# Exploring a nanobody's interface with a CXXX repeat peptide modification system protein

The starting design is a 123-residue nanobody modelled against a CXXX repeat peptide modification system protein from Bacillota, or possibly one domain of it. Every structure and outcome here is computed rather than measured.

Target: MNVKKIGKVNIGEKRAMEKIYNKRAALDELIFTICKESSPELYKKVSDDLNNAINEYNNWWKNISEKYNWIIGKDEYLILDFNTCDVIVEKLNSCENKI

Starting nanobody: QVKLEESGGGSVQAGGSLRLSCAASGHRSSFNTMGWFRQVPGKEREGVARIYSISGSAWYADSVRDRFTISQDNAKNTVYLQMNSLKLEDTAIYYCTLKVFYYGYGVPDLDVWGQGTQVTVSS

Here is the predicted structure of the unmutated complex.
């Protein structure tokens, strides 16, 4: 499958997403380490923080897509390459393993 | 179907070293976070290390920083955990994880765990 580059973000934009991505990833890992039954208040706090990080992640993409006038097609998703600042689009089913 | 295959666990004396491997199949290699959790029976799971496949940036828990090194071979869709200066406290089941965050209509995040591999450190 060919990787399709639809554009590029600047270094400041990449660094902002890198912080958001790292926070989301850390919270997502942390919540699996918490026993909800024995630590319900901590679980709630971490869960709320994770939801906020997910909102930040989605808002960054919405803002960036609006700024650069990128349109996500049906069954497509976007990925940021943190090394090159390239924005890659892929199709969900375009290169599935067929028998 | 994405699968994670772990290897390299086993028994070692304190101060020794082990190298864990985790190979991912059925997944594109370029846009993921892979890493390791560990769990001592009866205790909470804890994150050990993770690596972002695109940048090669790594994160480590404070308890293993400077002793463990995570690395990747993207051509083989494999990550490695080099564990040096092992302590009794490092005895645990080590789980490989793979996660991808997407942005798209109805595209769920990918979140896969391996079966776990035992690491036992003895005095």

Residues are numbered sequentially along each chain, without an antibody numbering scheme. Of the nanobody's three binding loops, CDR3 makes the most extensive contact. Its F101 lies among the target's helical residues Y21, R24, A25 and Y57, while its Y103 pairs backbone to backbone with the target's strand at L78. The nanobody's K99, D109 and R50 form salt bridges with the target's D28, R24 and E29, respectively. CDR1 reaches the target's I79 and I88, and the framework covers the target's F32.

Every substitution is in the nanobody. Each variant is compared with the parent sequence, the best design so far, and its substitutions carry forward only if it takes over that role.

## I54L/Y105A

Q: What does I54L in CDR2 do alongside Y105A in CDR3?

A: The pair is predicted to weaken binding. In the parent, I54 rests against the target's F82, and Y105 grazes the target's I72, G73 and E76. The variant reshapes one side chain and trims the other, but the model cannot place it reliably, so neither can be singled out.

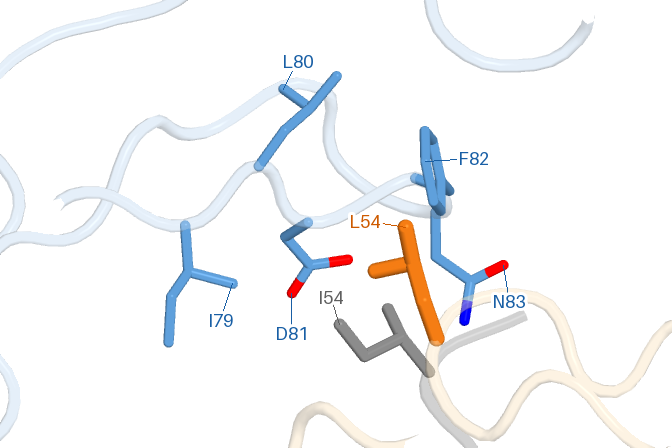
I54L near the target's I79 and F82, with the variant overlaid on the parent's pose, the old side chain gray, the new one orange and target residues blue. In every panel, a dashed line is a polar contact in that particular model; the text follows the consensus of the predictions, so the two can differ.

## F101Y

Q: What happens when F101 in CDR3 gains a hydroxyl?

A: F101Y is less likely to bind, by the model. The parent's ring nestles among the target's Y21, R24, A25 and Y57, and its backbone hydrogen-bonds to that Y57. The variant's placement is uncertain, but the site plausibly lacks room or a polar partner for the hydroxyl.

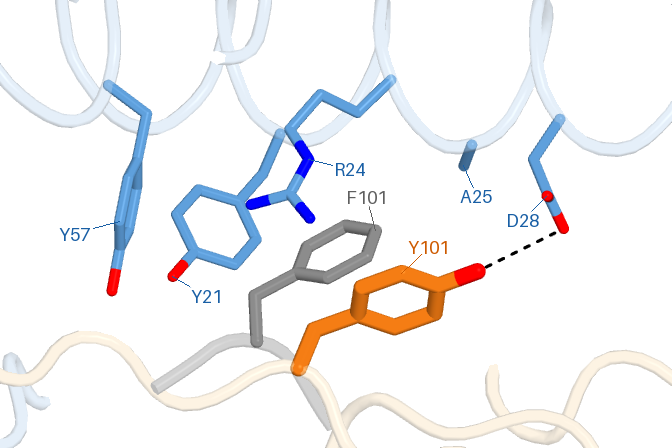
F101Y with the target's Y21, R24, A25 and Y57.

## D109N

Q: How does a neutral amide fare at CDR3 position 109?

A: Predicted binding is weaker with D109N. The aspartate forms a salt bridge with the target's R24, and the variant has no dependable docked structure. Asparagine is nearly the same size, so the lost charge is the likely cause.

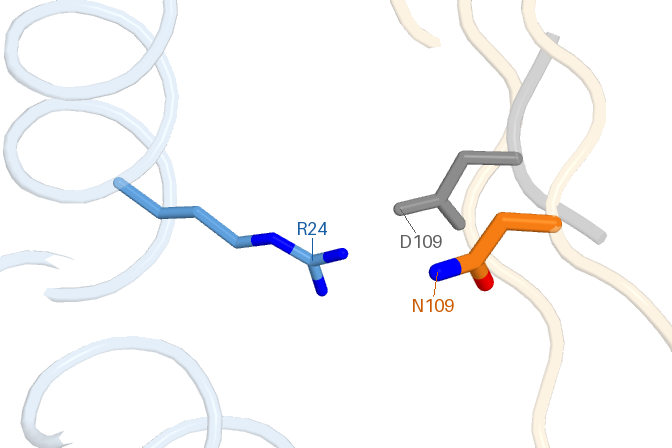
D109N beside the target's R24.

## Y103G/D109E

Q: What follows from combining Y103G and D109E in CDR3?

A: The combination is predicted to be harmful, and its position on the target is unresolved. Glycine removes a ring that lies against the target's N58, W61 and I72, and may loosen the backbone pairing with its L78. Glutamate keeps the charge that meets the target's R24 but holds it farther out. Either could be responsible.

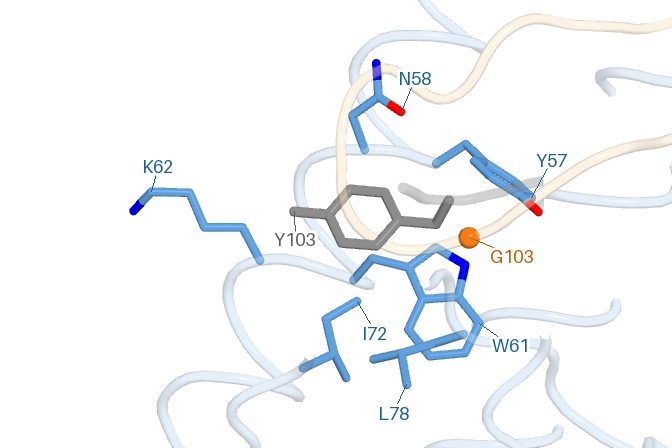
Y103G with the target's N58, W61, I72 and L78.

## Y103W

Q: How does a larger ring fare at position 103?

A: Y103W is predicted to weaken binding, and the model settles on no clear arrangement. Tryptophan may be too bulky to sit against the target's N58, W61 and I72 while the backbone stays paired with the target's L78.

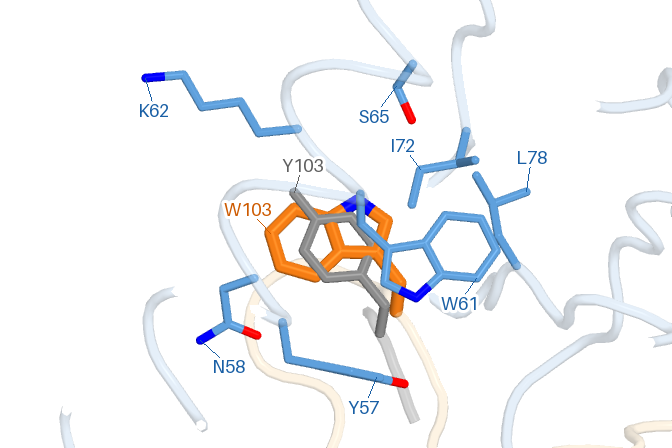
Y103W among the target's N58, W61, I72 and L78.

## F31S/I54L/Y105A

Q: What if F31S in CDR1 joins I54L and Y105A?

A: This variant is less likely to bind than the parent, by the model. Serine removes a ring that covers the target's hydrophobic I79 and I88. However, the other two substitutions already lose ground without it, and no reliable complex emerges to show its share.

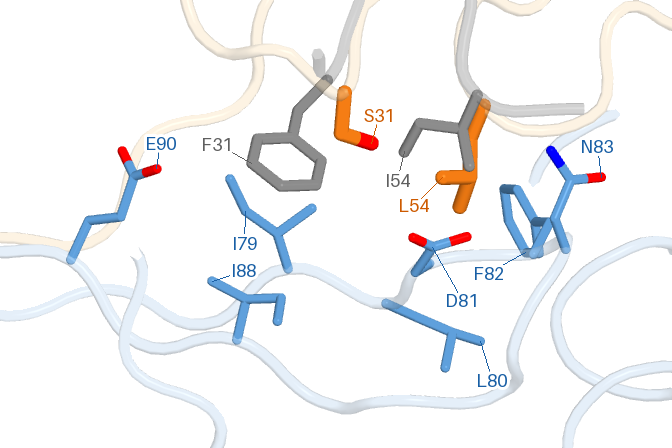
F31S and I54L, overlaid on the parent's pose, near the target's I79, F82 and I88.

## I54L/Y102V

Q: What does I54L do when paired with Y102V in CDR3?

A: Predicted binding is stronger, and this variant becomes the parent sequence. Where Y102 leaned on the target's Y77, V102 touches both Y77 and I79 and adds a backbone hydrogen bond to the target's Y57.

The nanobody also resettles. Position 54 leaves the target's F82 and only brushes its N22, while the nanobody's R50 and L110 gain contact with the target's F32 and Y77, respectively. Compact valine may let CDR3 sit closer, though neither substitution is tested alone.

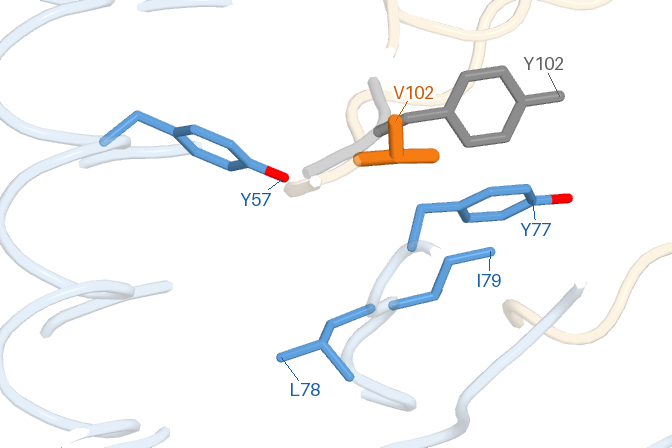
Y102V with the target's Y57, Y77, L78 and I79.

## R50K/G104Y

Q: How does R50K in CDR2 fare with G104Y in CDR3?

A: Together they are predicted to be very harmful, leaving no trustworthy complex. Lysine keeps the charge but lacks the flat guanidinium of R50, a residue that lies against the target's F32. G104 skims the target's I72, E76 and Y77, where a tyrosine could crowd the interface or restrict the loop. The two effects cannot be separated.

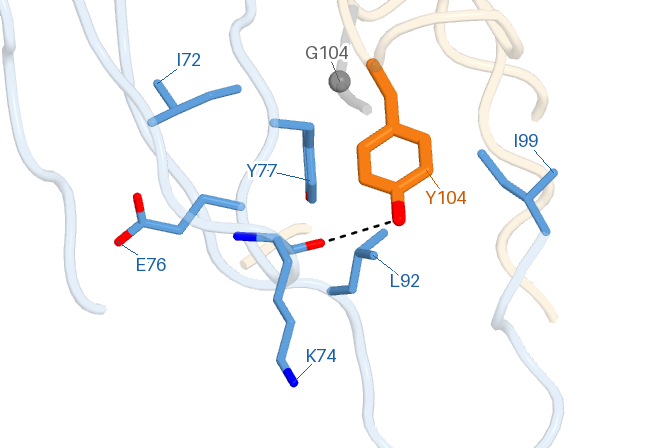
G104Y near the target's I72, E76 and Y77.

## R50D/F101L

Q: What comes of R50D together with F101L?

A: Predicted binding is much weaker, and the model cannot locate the nanobody with any certainty. Aspartate replaces the arginine that contacts the target's F32, putting negative charge near the target's acidic D28 and E29. Leucine removes the ring between the target's Y21 and Y57. Both are plausible costs.

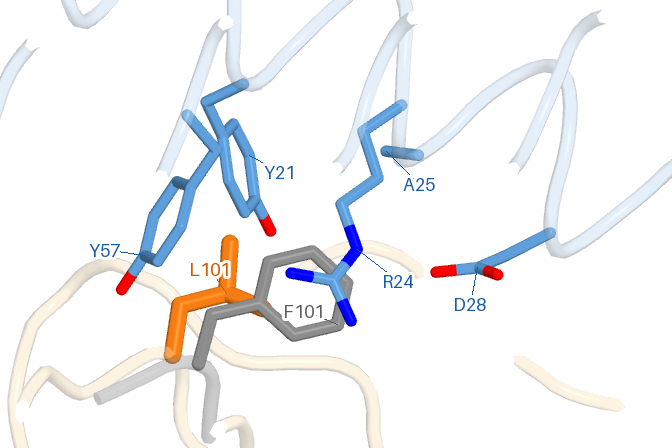
F101L with the target's Y21, R24, A25 and Y57.

## G26V/F101G

Q: What does G26V in CDR1 do in combination with F101G?

A: The variant is far less likely to bind, by the model, and its docking is unclear. G26 has no lasting contact with the target, whereas F101G strips out the side chain touching the target's Y21, R24, A25 and Y57. That vacancy is the likelier cause, although valine could also strain CDR1.

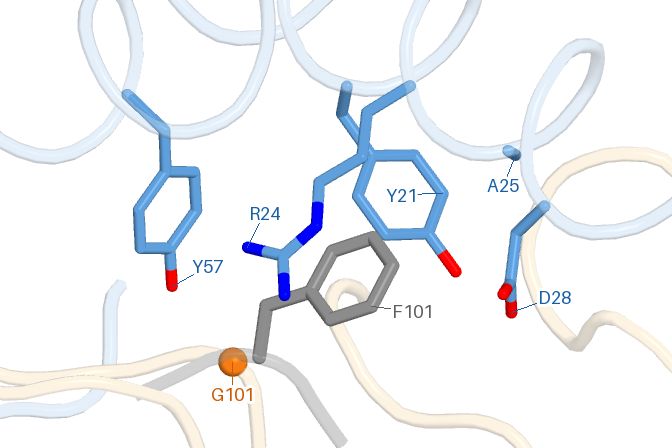
F101G with the target's Y21, R24, A25 and Y57.

## F101I

Q: How does isoleucine alone fare at position 101?

A: F101I is predicted to weaken binding. The parent's F101 now makes backbone hydrogen bonds to the target's Y21 and Y57, while the variant has no well-defined placement. Isoleucine is hydrophobic but branched, so this result and F101Y suggest that the site needs phenylalanine's flat, nonpolar ring.

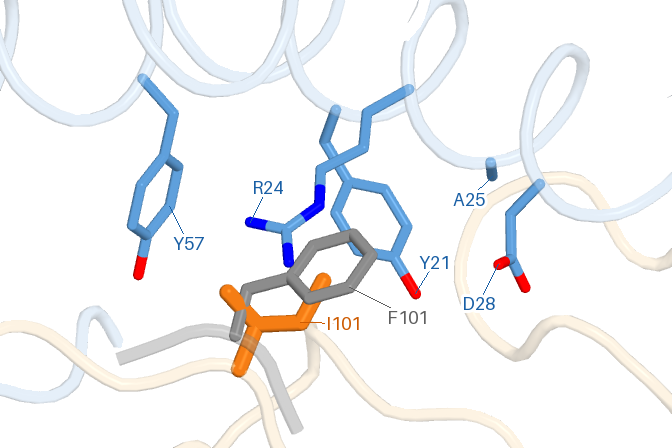
F101I among the target's Y21, R24, A25 and Y57.

## Y52N/Y105A/L110I

Q: What happens when Y52N in CDR2 accompanies Y105A and L110I in CDR3?

A: The trio is predicted to be helpful, and all three enter the parent sequence. Position 52 trades contact with the target's E29 for a hydrogen bond to its N22, and the nanobody's L54 reaches the target's E18. Position 105 gives up a faint touch on the target's K74, and position 110 loosens its hold on the target's Y77 while grazing its I79. The new amide-to-amide bond is an appealing explanation, but no variant isolates it.

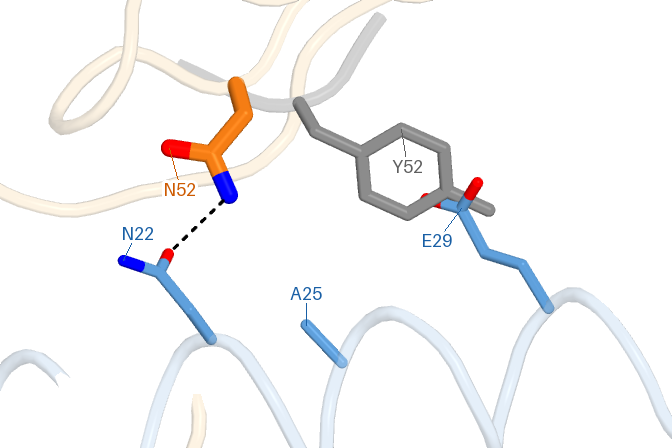
Y52N with the target's N22, A25 and E29.

## F31S

Q: What does F31S do on its own in this parent?

A: It is predicted to strengthen binding and is carried forward. F31 now sits against the target's Y21 and F82, and serine keeps both contacts. The nanobody's L54 gains contact with the target's Y21, although F101 loses its backbone hydrogen bond to that residue. The smaller side chain may make room for L54.

F31S, I54L and Y105A are now all in the parent, despite faring worse together in the starting design. Their value evidently depends on the surrounding sequence and pose.

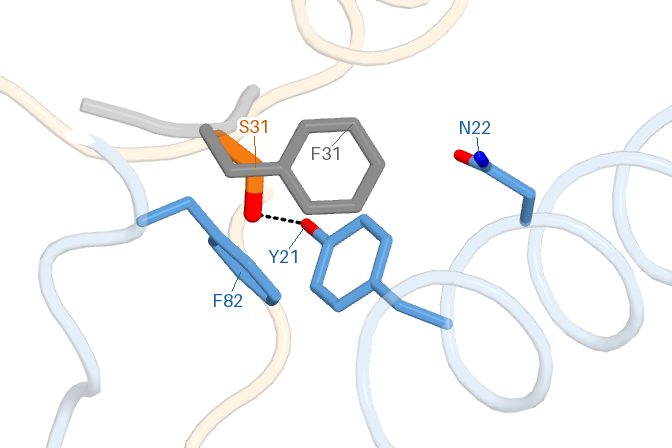
F31S beside the target's Y21, N22 and F82.

## R28S/K99R/I110F

Q: How does R28S in CDR1 fare with K99R and I110F in CDR3?

A: Predicted binding is far weaker. Position 28 loses its contact with the target's V3, while R99 keeps the salt bridge to the target's D28 and F110 still meets its Y77. Elsewhere, the nanobody's R50 loses its salt bridge with the target's E29, and V102 loses the target's I79. The bulkier CDR3 residues may disturb their neighbors, but the blame cannot be assigned.

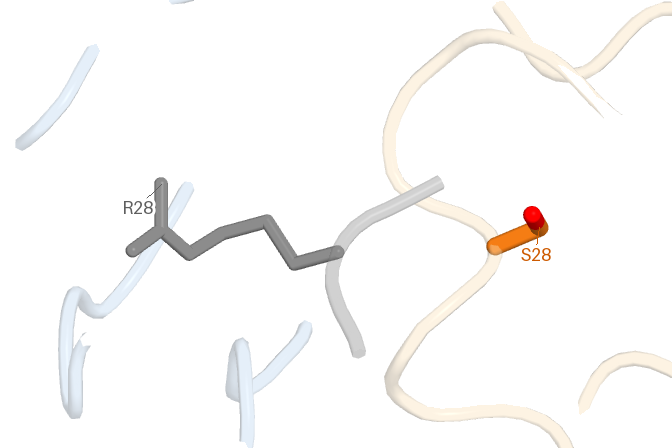
R28S, with the parent overlaid on the variant's pose and no target residue near enough to draw.

## W59G/Y103D

Q: What results from W59G in CDR2 plus Y103D in CDR3?

A: This pair is predicted to weaken binding greatly. Glycine gives up the tryptophan's contact with the target's T33. D103 keeps the backbone pairing with the target's L78, adds a hydrogen bond there and touches the target's W61 and Y77, but loses its N58 and I72. The nanobody's R50 and V102 again lose the target's E29 and I79, respectively. An extra hydrogen bond apparently cannot make up for two missing aromatic side chains.

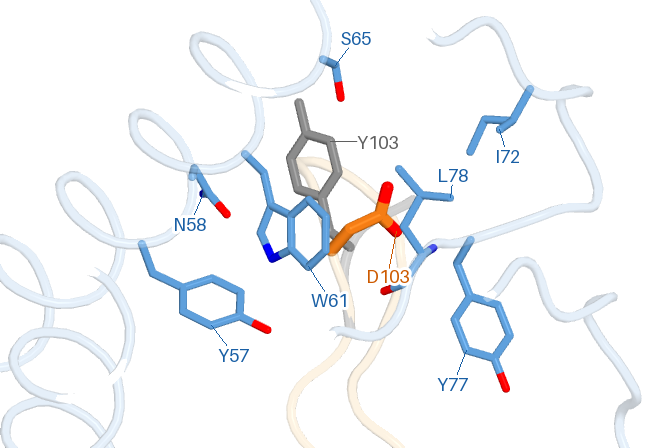
Y103D with the target's N58, W61, I72, Y77 and L78.

## N52K/W59S

Q: What do N52K and W59S do together in CDR2?

A: By the model, the variant is much less likely to bind. Lysine lies along the target's A25 and E29 instead of hydrogen-bonding to its N22. S59 only skims the target's E29, where tryptophan covered its T33. The nanobody's R50 moves its salt bridge from the target's E29 to D28 and picks up F32, while L54 loses the target's Y21. The lost hydrogen bond and the lost ring may both matter.

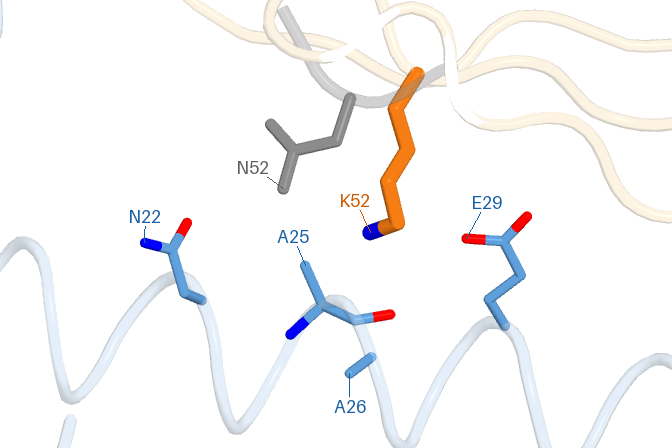
N52K near the target's N22, A25 and E29.

## V102F

Q: How does phenylalanine fare at CDR3 position 102?

A: V102F is predicted to be very harmful, and the model finds no convincing way to dock it. Valine fits against the target's Y77 and I79 with its backbone bonded to the target's Y57. A ring probably crowds this arrangement, which agrees with that bond appearing when Y102 gave way to valine.

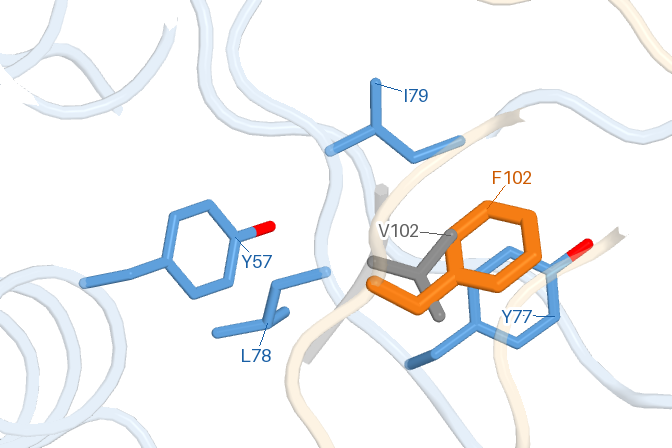
V102F with the target's Y57, Y77, L78 and I79.

## S29F/T33I

Q: What do S29F and T33I do together in CDR1?

A: The variant is more likely to bind, by the model, and both substitutions are kept. S29 had no consistent partner, but F29 rests on the target's I79. T33 only brushed the target's A25 and E29, whereas I33 sits firmly against that alanine. Added hydrophobic contact probably helps, though the credit cannot be divided.

The nanobody's F101 loses a contact with the target's D28, and R50 switches its salt bridge from the target's E29 to D28. The same switch occurs in N52K/W59S, so it does not explain the outcome by itself.

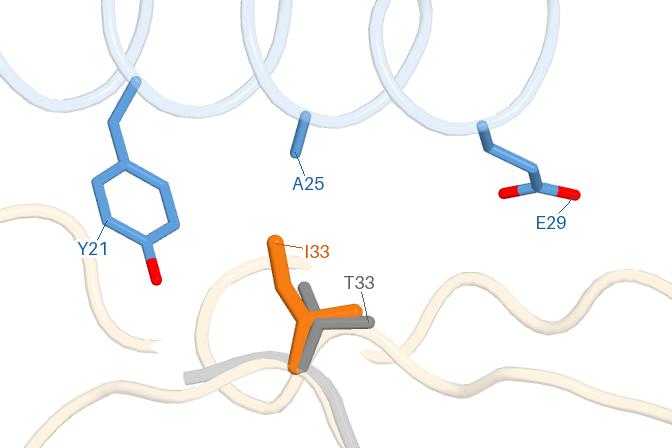
T33I with the target's Y21, A25 and E29.

## The resulting design

The best design overall carries S29F/F31S/T33I/Y52N/I54L/Y102V/Y105A/L110I. Its predicted binding is far stronger than the starting design's, and the model is confident about its interface.

Final nanobody: QVKLEESGGGSVQAGGSLRLSCAASGHRFSSNIMGWFRQVPGKEREGVARINSLSGSAWYADSVRDRFTISQDNAKNTVYLQMNSLKLEDTAIYYCTLKVFVYGAGVPDIDVWGQGTQVTVSS

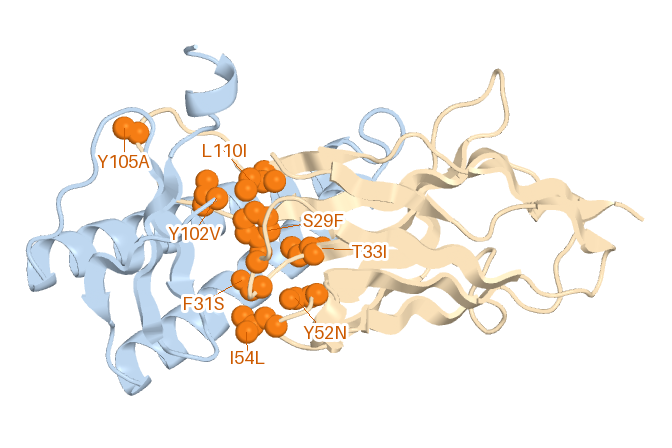
The final complex, with the target pale blue, the nanobody pale orange and the side chains that differ from the start shown as orange spheres.

## What this target wants from a binder

The predictions favor a closely fitted CDR3. They call for phenylalanine at 101 among the target's Y21, R24, A25 and Y57, compact valine at 102 against its Y77 and I79, and tyrosine at 103 against its N58, W61 and I72. Backbone hydrogen bonds to the target's Y57 and L78 secure this stretch. A negative charge at the binder's 109 meets the target's R24, while the binder's K99 and R50 meet the target's D28.

Around that core, the model favors a small serine at the binder's 31. With less certainty, since they are tested only in combinations, it favors hydrophobic residues at 29, 33 and 54 for the target's I79, A25 and Y21/F82, respectively. The same caution applies to asparagine at 52 for the target's N22 and tryptophan at 59 over its E29 and T33.

The predictions argue against replacing the binder's F101 or Y103, putting a ring back at 102, or neutralizing D109. Variants that replace R50 or shrink W59 also fare much worse, though always alongside another substitution.